# Single-residue variants of a nanobody against a BLUF domain-containing protein

The target was a BLUF domain-containing protein, and the binder was a nanobody; residues are numbered sequentially along each chain as shown.

Target sequence: MIRVLYFSTAQSDISMADVDNIVALSAKKNGERNITGALAYNGRNFCQLLEGEHAVVKDLLNTIEEDARHTGFKVIDSKEITDRHFPDWSMMRVDGLDFSTVINAMNA

Starting nanobody sequence: QVQLVETGGGLVQAGGSLRLSCVASGGTSSINSMGWFRQAPGKERDFVAGIFIDSGNTYYQDSVKGRFTISRDNAKNTVYLQMNSLKPEDTAVYYCKALVDSPSEKYLYDRVWGRGTLVTVSS

Every structure and every effect described here was computed, the effects resting on how a structure prediction model rated each interface, and nothing was measured in the laboratory.

## 1. Leu99→Asp

The first variant carried the mutation Leu99→Asp in CDR3, and it was predicted to destabilize the complex severely relative to the parent, here the starting design. In the parent, Leu99 lay against Ile76 and Asp77 of the target. With Asp in its place, the model no longer settled on a reliable placement of the nanobody, so the new contacts cannot be read residue by residue. A likely reason is that the mutation exchanged a hydrophobic side chain for a negative one beside the target's own negative Asp77. The parent was kept.

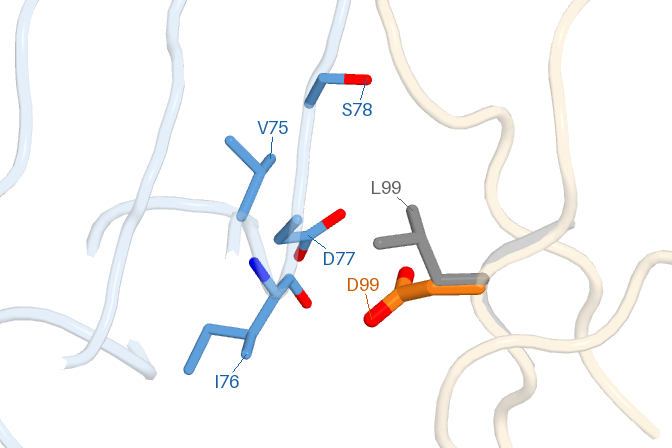
Close-up of Leu99→Asp, laid onto the parent's pose, with the old side chain in gray, the new one in orange and target residues Val75, Ile76, Asp77 and Ser78 in blue. The close-ups each come from a single predicted structure, whose polar contacts are dashed; a bond that most other predictions lack is treated as absent in the text.

## 2. Tyr109→Lys

The mutation Tyr109→Lys, also in CDR3, had a positive predicted effect, and the variant became the new parent. Tyr109 had packed against the target's Val75, while its backbone hydrogen-bonded to Ser78. Lys109 kept both of these contacts in the model and also reached Asp77. The gain may reflect the attraction between a positive side chain and a negative target residue, with the long aliphatic part of Lys still able to cover Val75. Lys109 was carried forward.

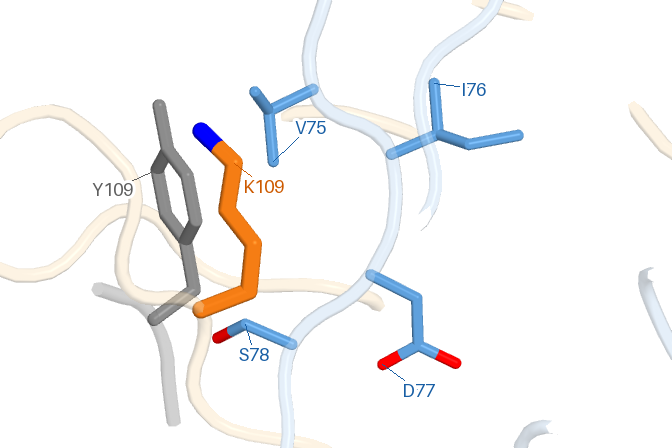
Close-up of Tyr109→Lys with target residues Val75, Ile76, Asp77 and Ser78.

## 3. Glu105→Val

With Glu105→Val, predicted affinity fell below that of the parent. Glu105, in CDR3, had formed a salt bridge with Lys58 of the target. Val105 made no lasting contact with the target in the model, and no other contact was recorded as taking its place. The simplest inference is that an uncharged side chain could not answer the positive charge of Lys58. Glu105 therefore stayed in the parent.

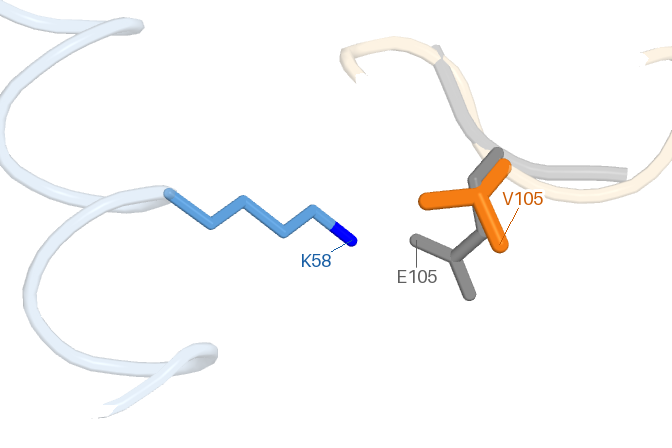
Close-up of Glu105→Val with target residue Lys58.

## 4. Lys106→Gly

The variant with Lys106→Gly ranked lower than the parent. Lys106 sits next to Glu105 in CDR3 and had paired with the opposite charge of the target's Glu65. Gly, which has no side chain beyond a hydrogen, left that partner unanswered. The neighboring Tyr107 of the nanobody was affected too: it lost its hydrogen bond to Asn62 and its packing on Asn62 and Phe73. The loss of the salt bridge probably contributed to the result, though the changes at Tyr107 cannot be separated from it. The parent remained as it was.

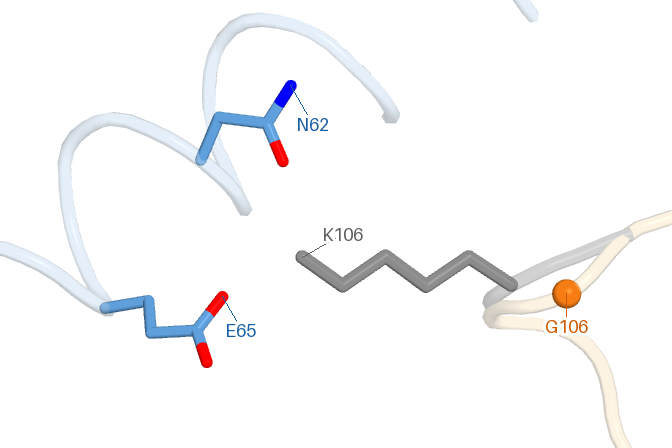
Close-up of Lys106→Gly with target residues Asn62 and Glu65.

## 5. Lys97→Leu

Lys97→Leu left predicted affinity essentially unchanged. In the parent, this CDR3 residue had made a salt bridge with the target's Asp77 and a hydrogen bond to Asn107, and Leu97 kept neither. Arg111 of the nanobody also shifted, losing both its hydrogen bond to the backbone of Met106 and its unfavorable closeness to Lys79, a residue of like charge. Arg111 still paired with Asp77, which may be why losing a second positive partner cost so little. As the variant offered no predicted gain, the parent kept Lys97.

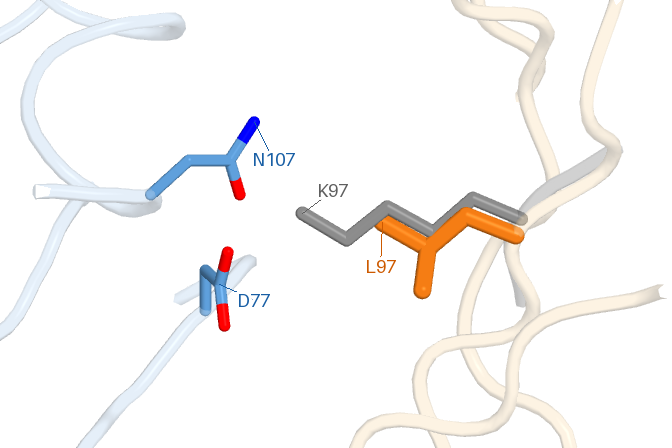
Close-up of Lys97→Leu with target residues Asp77 and Asn107.

## 6. Leu108→Phe

The mutation Leu108→Phe raised predicted affinity, and the variant replaced its parent. Leu108, in CDR3, had packed only on Ile2 of the target. Phe108 covered Ile2 together with Val4, His54 and Lys58. Elsewhere, Arg111 of the nanobody gained packing on Ser78 but gave up its hydrogen bond to the backbone of Met106. The larger aromatic side chain probably helped by burying more of this partly hydrophobic patch. Phe108 was carried forward alongside Lys109.

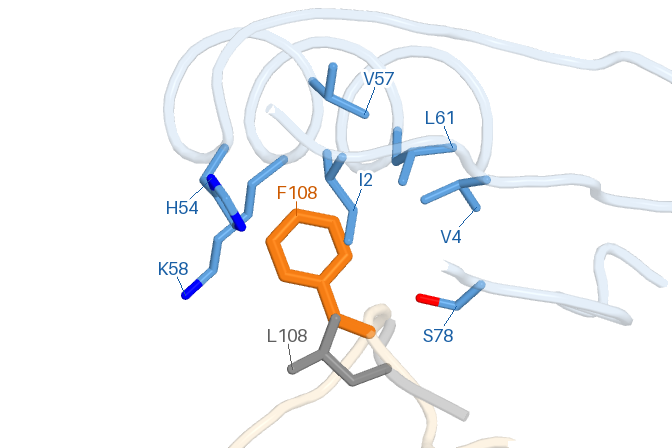
Close-up of Leu108→Phe with target residues Ile2, Val4, His54, Val57, Lys58, Leu61 and Ser78.

## 7. Tyr59→Asp

Tyr59→Asp was predicted to destabilize the complex. Tyr59, in CDR2, had packed against the target's Ile103, whereas Asp59 made only marginal contact with it. A small, negatively charged side chain is a poor substitute for a broad aromatic one against a hydrophobic isoleucine, which plausibly accounts for the loss. Tyr59 was retained in the parent.

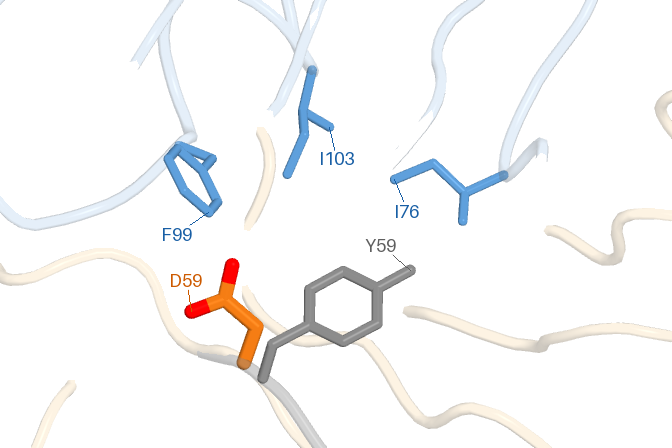
Close-up of Tyr59→Asp with target residues Ile76, Phe99 and Ile103.

## 8. Leu99→Phe

At position 99, the mutation Leu99→Phe had a negative predicted effect. This happened even though the contacts became more numerous: Leu99 had packed on the target's Ile76 and Asp77, and Phe99 packed on Val75 and Ser78 as well. Phe108 of the nanobody also gained contact with Val57. The contacts therefore do not explain the result. One possibility is that the bulkier ring fitted this site less comfortably, but the model's contacts do not show it. Leu99 stayed.

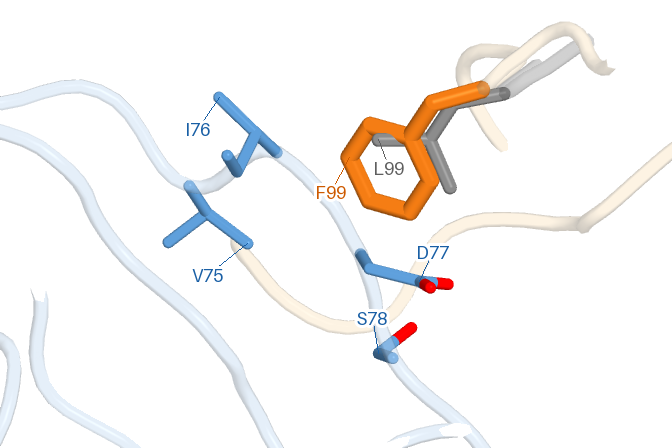
Close-up of Leu99→Phe with target residues Val75, Ile76, Asp77 and Ser78.

## 9. Arg111→His

For Arg111→His, predicted affinity fell drastically. Arg111, in CDR3, had been among the most connected residues of the parent: it formed a salt bridge with the target's Asp77, packed on Asp77, Ser78 and Lys79, and hydrogen-bonded to Asn107, despite lying close to the like charge of Lys79. With His111, the model gave no trustworthy arrangement of the two proteins, so individual replacement contacts cannot be described. His is shorter than Arg and often uncharged, and so was probably unable to fill the same role. The parent kept Arg111.

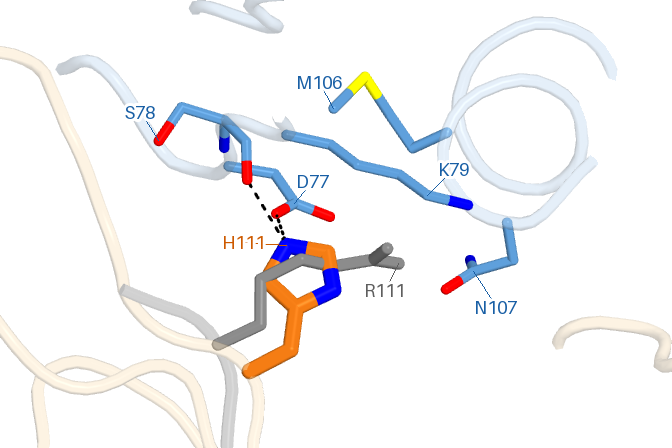
Close-up of Arg111→His with target residues Asp77, Ser78, Lys79, Met106 and Asn107.

## 10. Phe108→Arg

The variant Phe108→Arg ranked below its parent. Phe108 had packed on Ile2, Val4, His54 and Lys58 of the target. Arg108 left all four and formed a salt bridge with Glu80 instead. Several other nanobody residues gained contacts: Lys97 hydrogen-bonded to Asn107, Tyr107 to the backbone of Asn62, and Lys109 packed on Asp77, while Arg111 lost its packing on Ser78. These gains evidently did not make up the difference in the prediction, perhaps because the hydrophobic patch was left uncovered. Phe108 was kept.

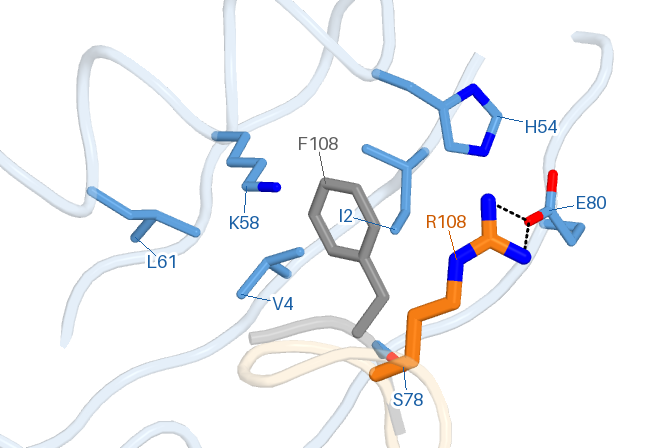
Close-up of Phe108→Arg with target residues Ile2, Val4, His54, Lys58, Leu61, Ser78 and Glu80.

## 11. Phe108→Ser

Phe108→Ser lowered predicted affinity relative to the parent. The aromatic packing on the target's Ile2, Val4, His54 and Lys58 gave way to slight touches on Ile2, His54, Lys58 and Ser78. Ser is small and polar, and it presumably could not cover the surface that Phe had covered. The parent went forward unaltered.

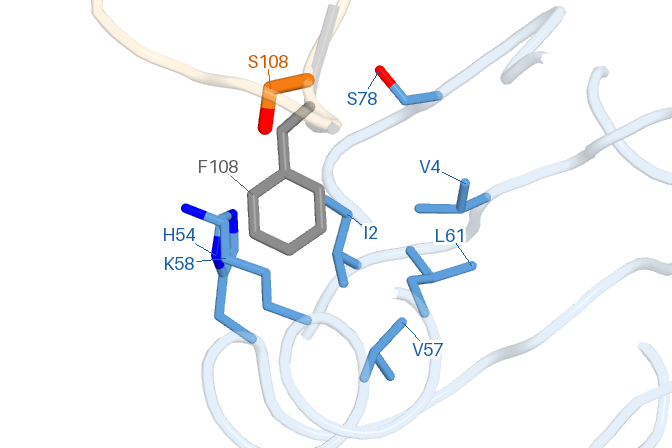
Close-up of Phe108→Ser with target residues Ile2, Val4, His54, Val57, Lys58, Leu61 and Ser78.

## 12. Phe52→Tyr

With Phe52→Tyr in CDR2, the complex was predicted to be less stable than the parent's. Both side chains packed on the same two target residues, Lys74 and Ile76, and no change was recorded elsewhere. The contacts thus give no account of the drop. The two residues differ only by a hydroxyl group, so its added polarity may have been unwelcome here, but that remains a guess. Phe52 was retained.

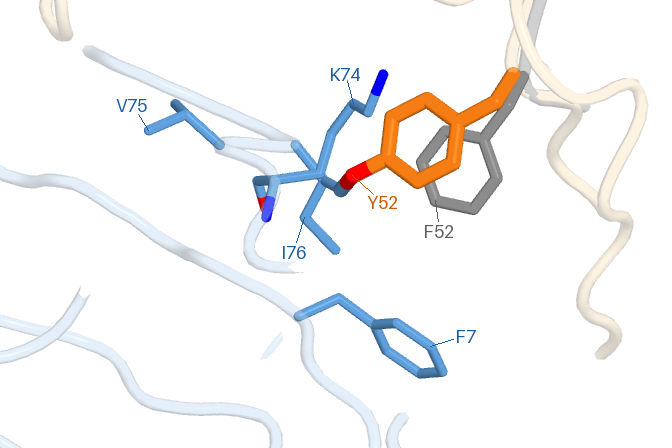
Close-up of Phe52→Tyr with target residues Phe7, Lys74, Val75 and Ile76.

## 13. Phe52→Ser

The mutation Phe52→Ser had a strongly negative predicted effect. Phe52 had packed on the target's Lys74 and Ile76; Ser52 offered a hydrogen bond to Lys74 and no longer packed on either. Tyr59, the other CDR2 aromatic in this region, also lost its packing on Ile103. A single polar contact was probably a poor exchange for the hydrophobic cover that Phe had supplied, although the change at Tyr59 may have added to the cost. The parent was left as it stood.

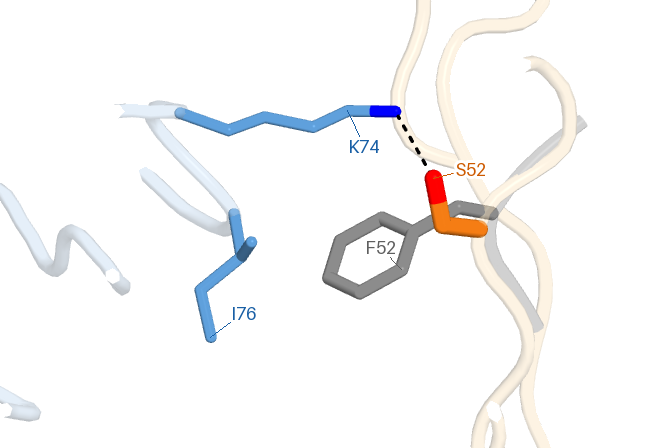
Close-up of Phe52→Ser with target residues Lys74 and Ile76.

## 14. Asn32→Phe

Asn32→Phe in CDR1 gave a variant that ranked lower than the parent. Asn32 had lain at the margin of the interface, with only faint contact to the target's Lys74 and Val75. Phe32 packed on Lys74 more firmly, yet predicted affinity still declined. Nothing in the contacts explains why, and extra aromatic surface at this position was evidently not enough to bring a gain. Asn32 remained in the parent.

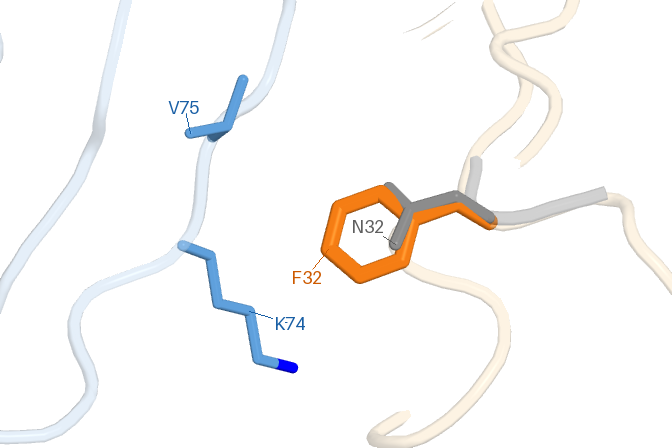
Close-up of Asn32→Phe with target residues Lys74 and Val75.

## 15. Phe108→Ala

The predicted effect of Phe108→Ala was negative. In the parent, Phe108 packed on Ile2, Val4, His54 and Lys58 of the target; Ala108 kept none of these and only grazed Ser78. Ala is hydrophobic but small, which suggests that the position needs reach as well as a nonpolar character. The mutation was not adopted.

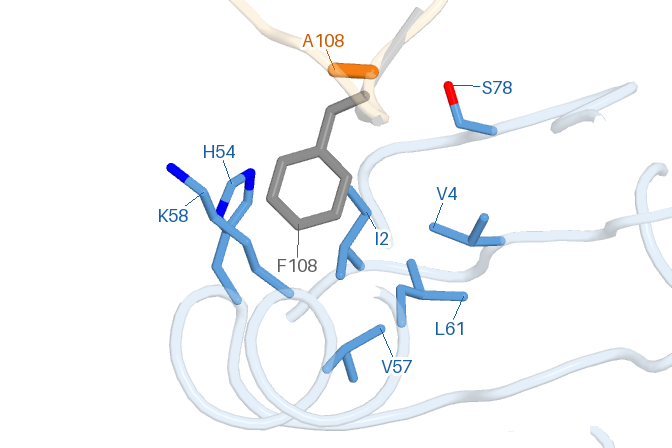
Close-up of Phe108→Ala with target residues Ile2, Val4, His54, Val57, Lys58, Leu61 and Ser78.

## 16. Phe108→His

Phe108→His was predicted to weaken binding compared with the parent. Although His is also aromatic, His108 lost the packing on the target's Ile2, Val4, His54 and Lys58 and made only passing contact with Ser78. Elsewhere in the nanobody, Lys109 gained packing on Asp77 and Arg111 a hydrogen bond to the backbone of Met106, while Arg111 lost its packing on Ser78. The smaller, more polar ring was probably less suited to the hydrophobic part of the patch. Phe108 stayed in place.

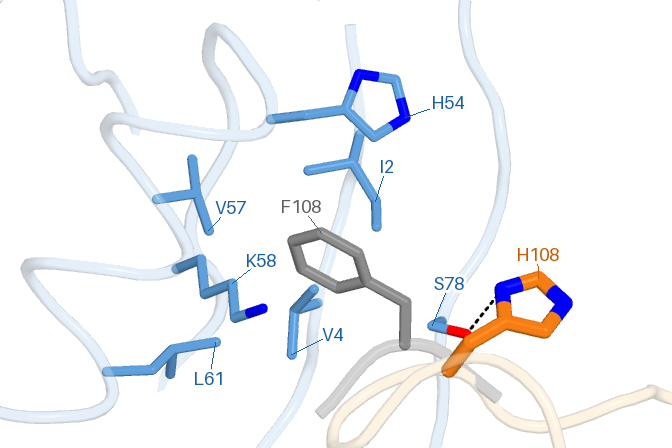
Close-up of Phe108→His with target residues Ile2, Val4, His54, Val57, Lys58, Leu61 and Ser78.

## 17. Phe108→Pro

The variant Phe108→Pro fell below the parent in predicted affinity. Pro108 still packed on the target's Ile2, but it exchanged Val4, His54 and Lys58 for Ser78, Lys79 and Glu80. Tyr59 of the nanobody gained packing on Ile76, whereas the adjacent Tyr107 lost its hydrogen bonds to Asn62 and Glu65 and its packing on Asn62. The disturbance at Tyr107 may have mattered as much as the change at 108 itself, and the model does not separate the two. The parent was unchanged.

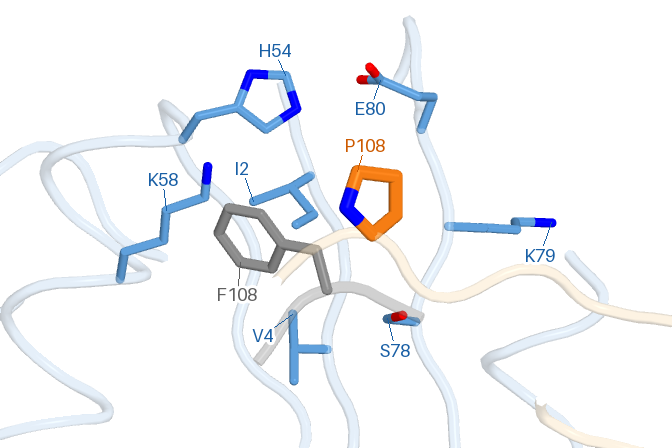
Close-up of Phe108→Pro with target residues Ile2, Val4, His54, Lys58, Ser78, Lys79 and Glu80.

## 18. Ser33→Val

Ser33→Val, in CDR1, raised predicted affinity, and the variant took over as the parent. Ser33 had only skimmed the target's Ile76, whereas Val33 packed on it. Tyr59 of the nanobody gained packing on the same isoleucine. The likely benefit is that a nonpolar side chain met a nonpolar target residue where a small polar one had stood. Val33 joined Lys109 and Phe108 in the design.

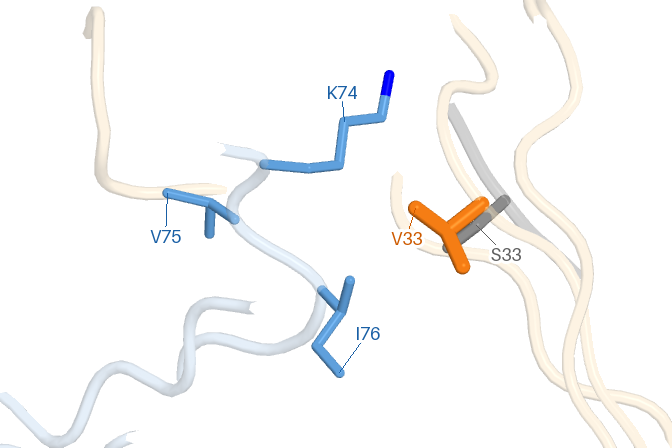
Close-up of Ser33→Val with target residues Lys74, Val75 and Ile76.

## The resulting design and what the target favors

The best design overall was the variant carrying Ser33→Val, Leu108→Phe and Tyr109→Lys together, and it was predicted to bind far more strongly than the starting nanobody.

Final nanobody sequence: QVQLVETGGGLVQAGGSLRLSCVASGGTSSINVMGWFRQAPGKERDFVAGIFIDSGNTYYQDSVKGRFTISRDNAKNTVYLQMNSLKPEDTAVYYCKALVDSPSEKYFKDRVWGRGTLVTVSS

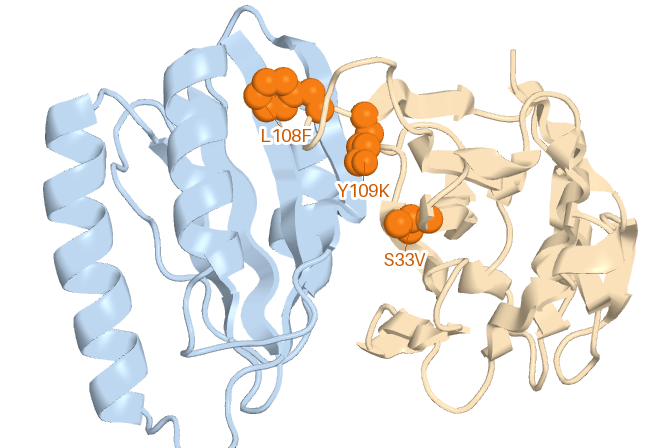
The whole final complex, with the target in pale blue, the binder in pale orange and the side chains that differ from the start shown as orange spheres.

The predictions favor a binder that sets hydrophobic side chains against the target's nonpolar surface and places charges opposite its charged residues. Around Ile76, they favored Val over Ser at position 33, and Phe at position 52 over both Tyr and, by a wide margin, Ser. Leu suited position 99: Asp was severely unfavorable there, and Phe was worse despite its wider contacts. Tyr59, which packs on Ile76 and Ile103 in the final model, should not give way to Asp.

At position 108, a large hydrophobic aromatic was favored over the patch formed by Ile2, Val4, His54 and Lys58. Phe was preferred to Leu, and Arg, Ser, Ala, His and Pro all ranked below Phe. Neither a new salt bridge nor an aromatic ring alone was enough.

Among the charged positions, Arg111 appeared the most demanding, since even His was strongly disfavored opposite Asp77. Lys109 was preferred to Tyr beside Val75 and Asp77, although its contact with Asp77 was not constant across the models. Glu105 opposite Lys58 and Lys106 opposite Glu65 were also worth keeping, with the caution that removing Lys106 disturbed Tyr107 as well. Lys97 seemed dispensable, as Leu performed about equally well there.

The predictions thus advise against negative charge near Asp77, and against small or polar side chains where the target offers a hydrophobic surface. They also warn that more contact is not always better, as Phe at positions 32 and 99 showed. Other modelled contacts, including those of Phe37, Phe47, Asp54 and Tyr107, were never tested by direct mutation, so their importance remains open.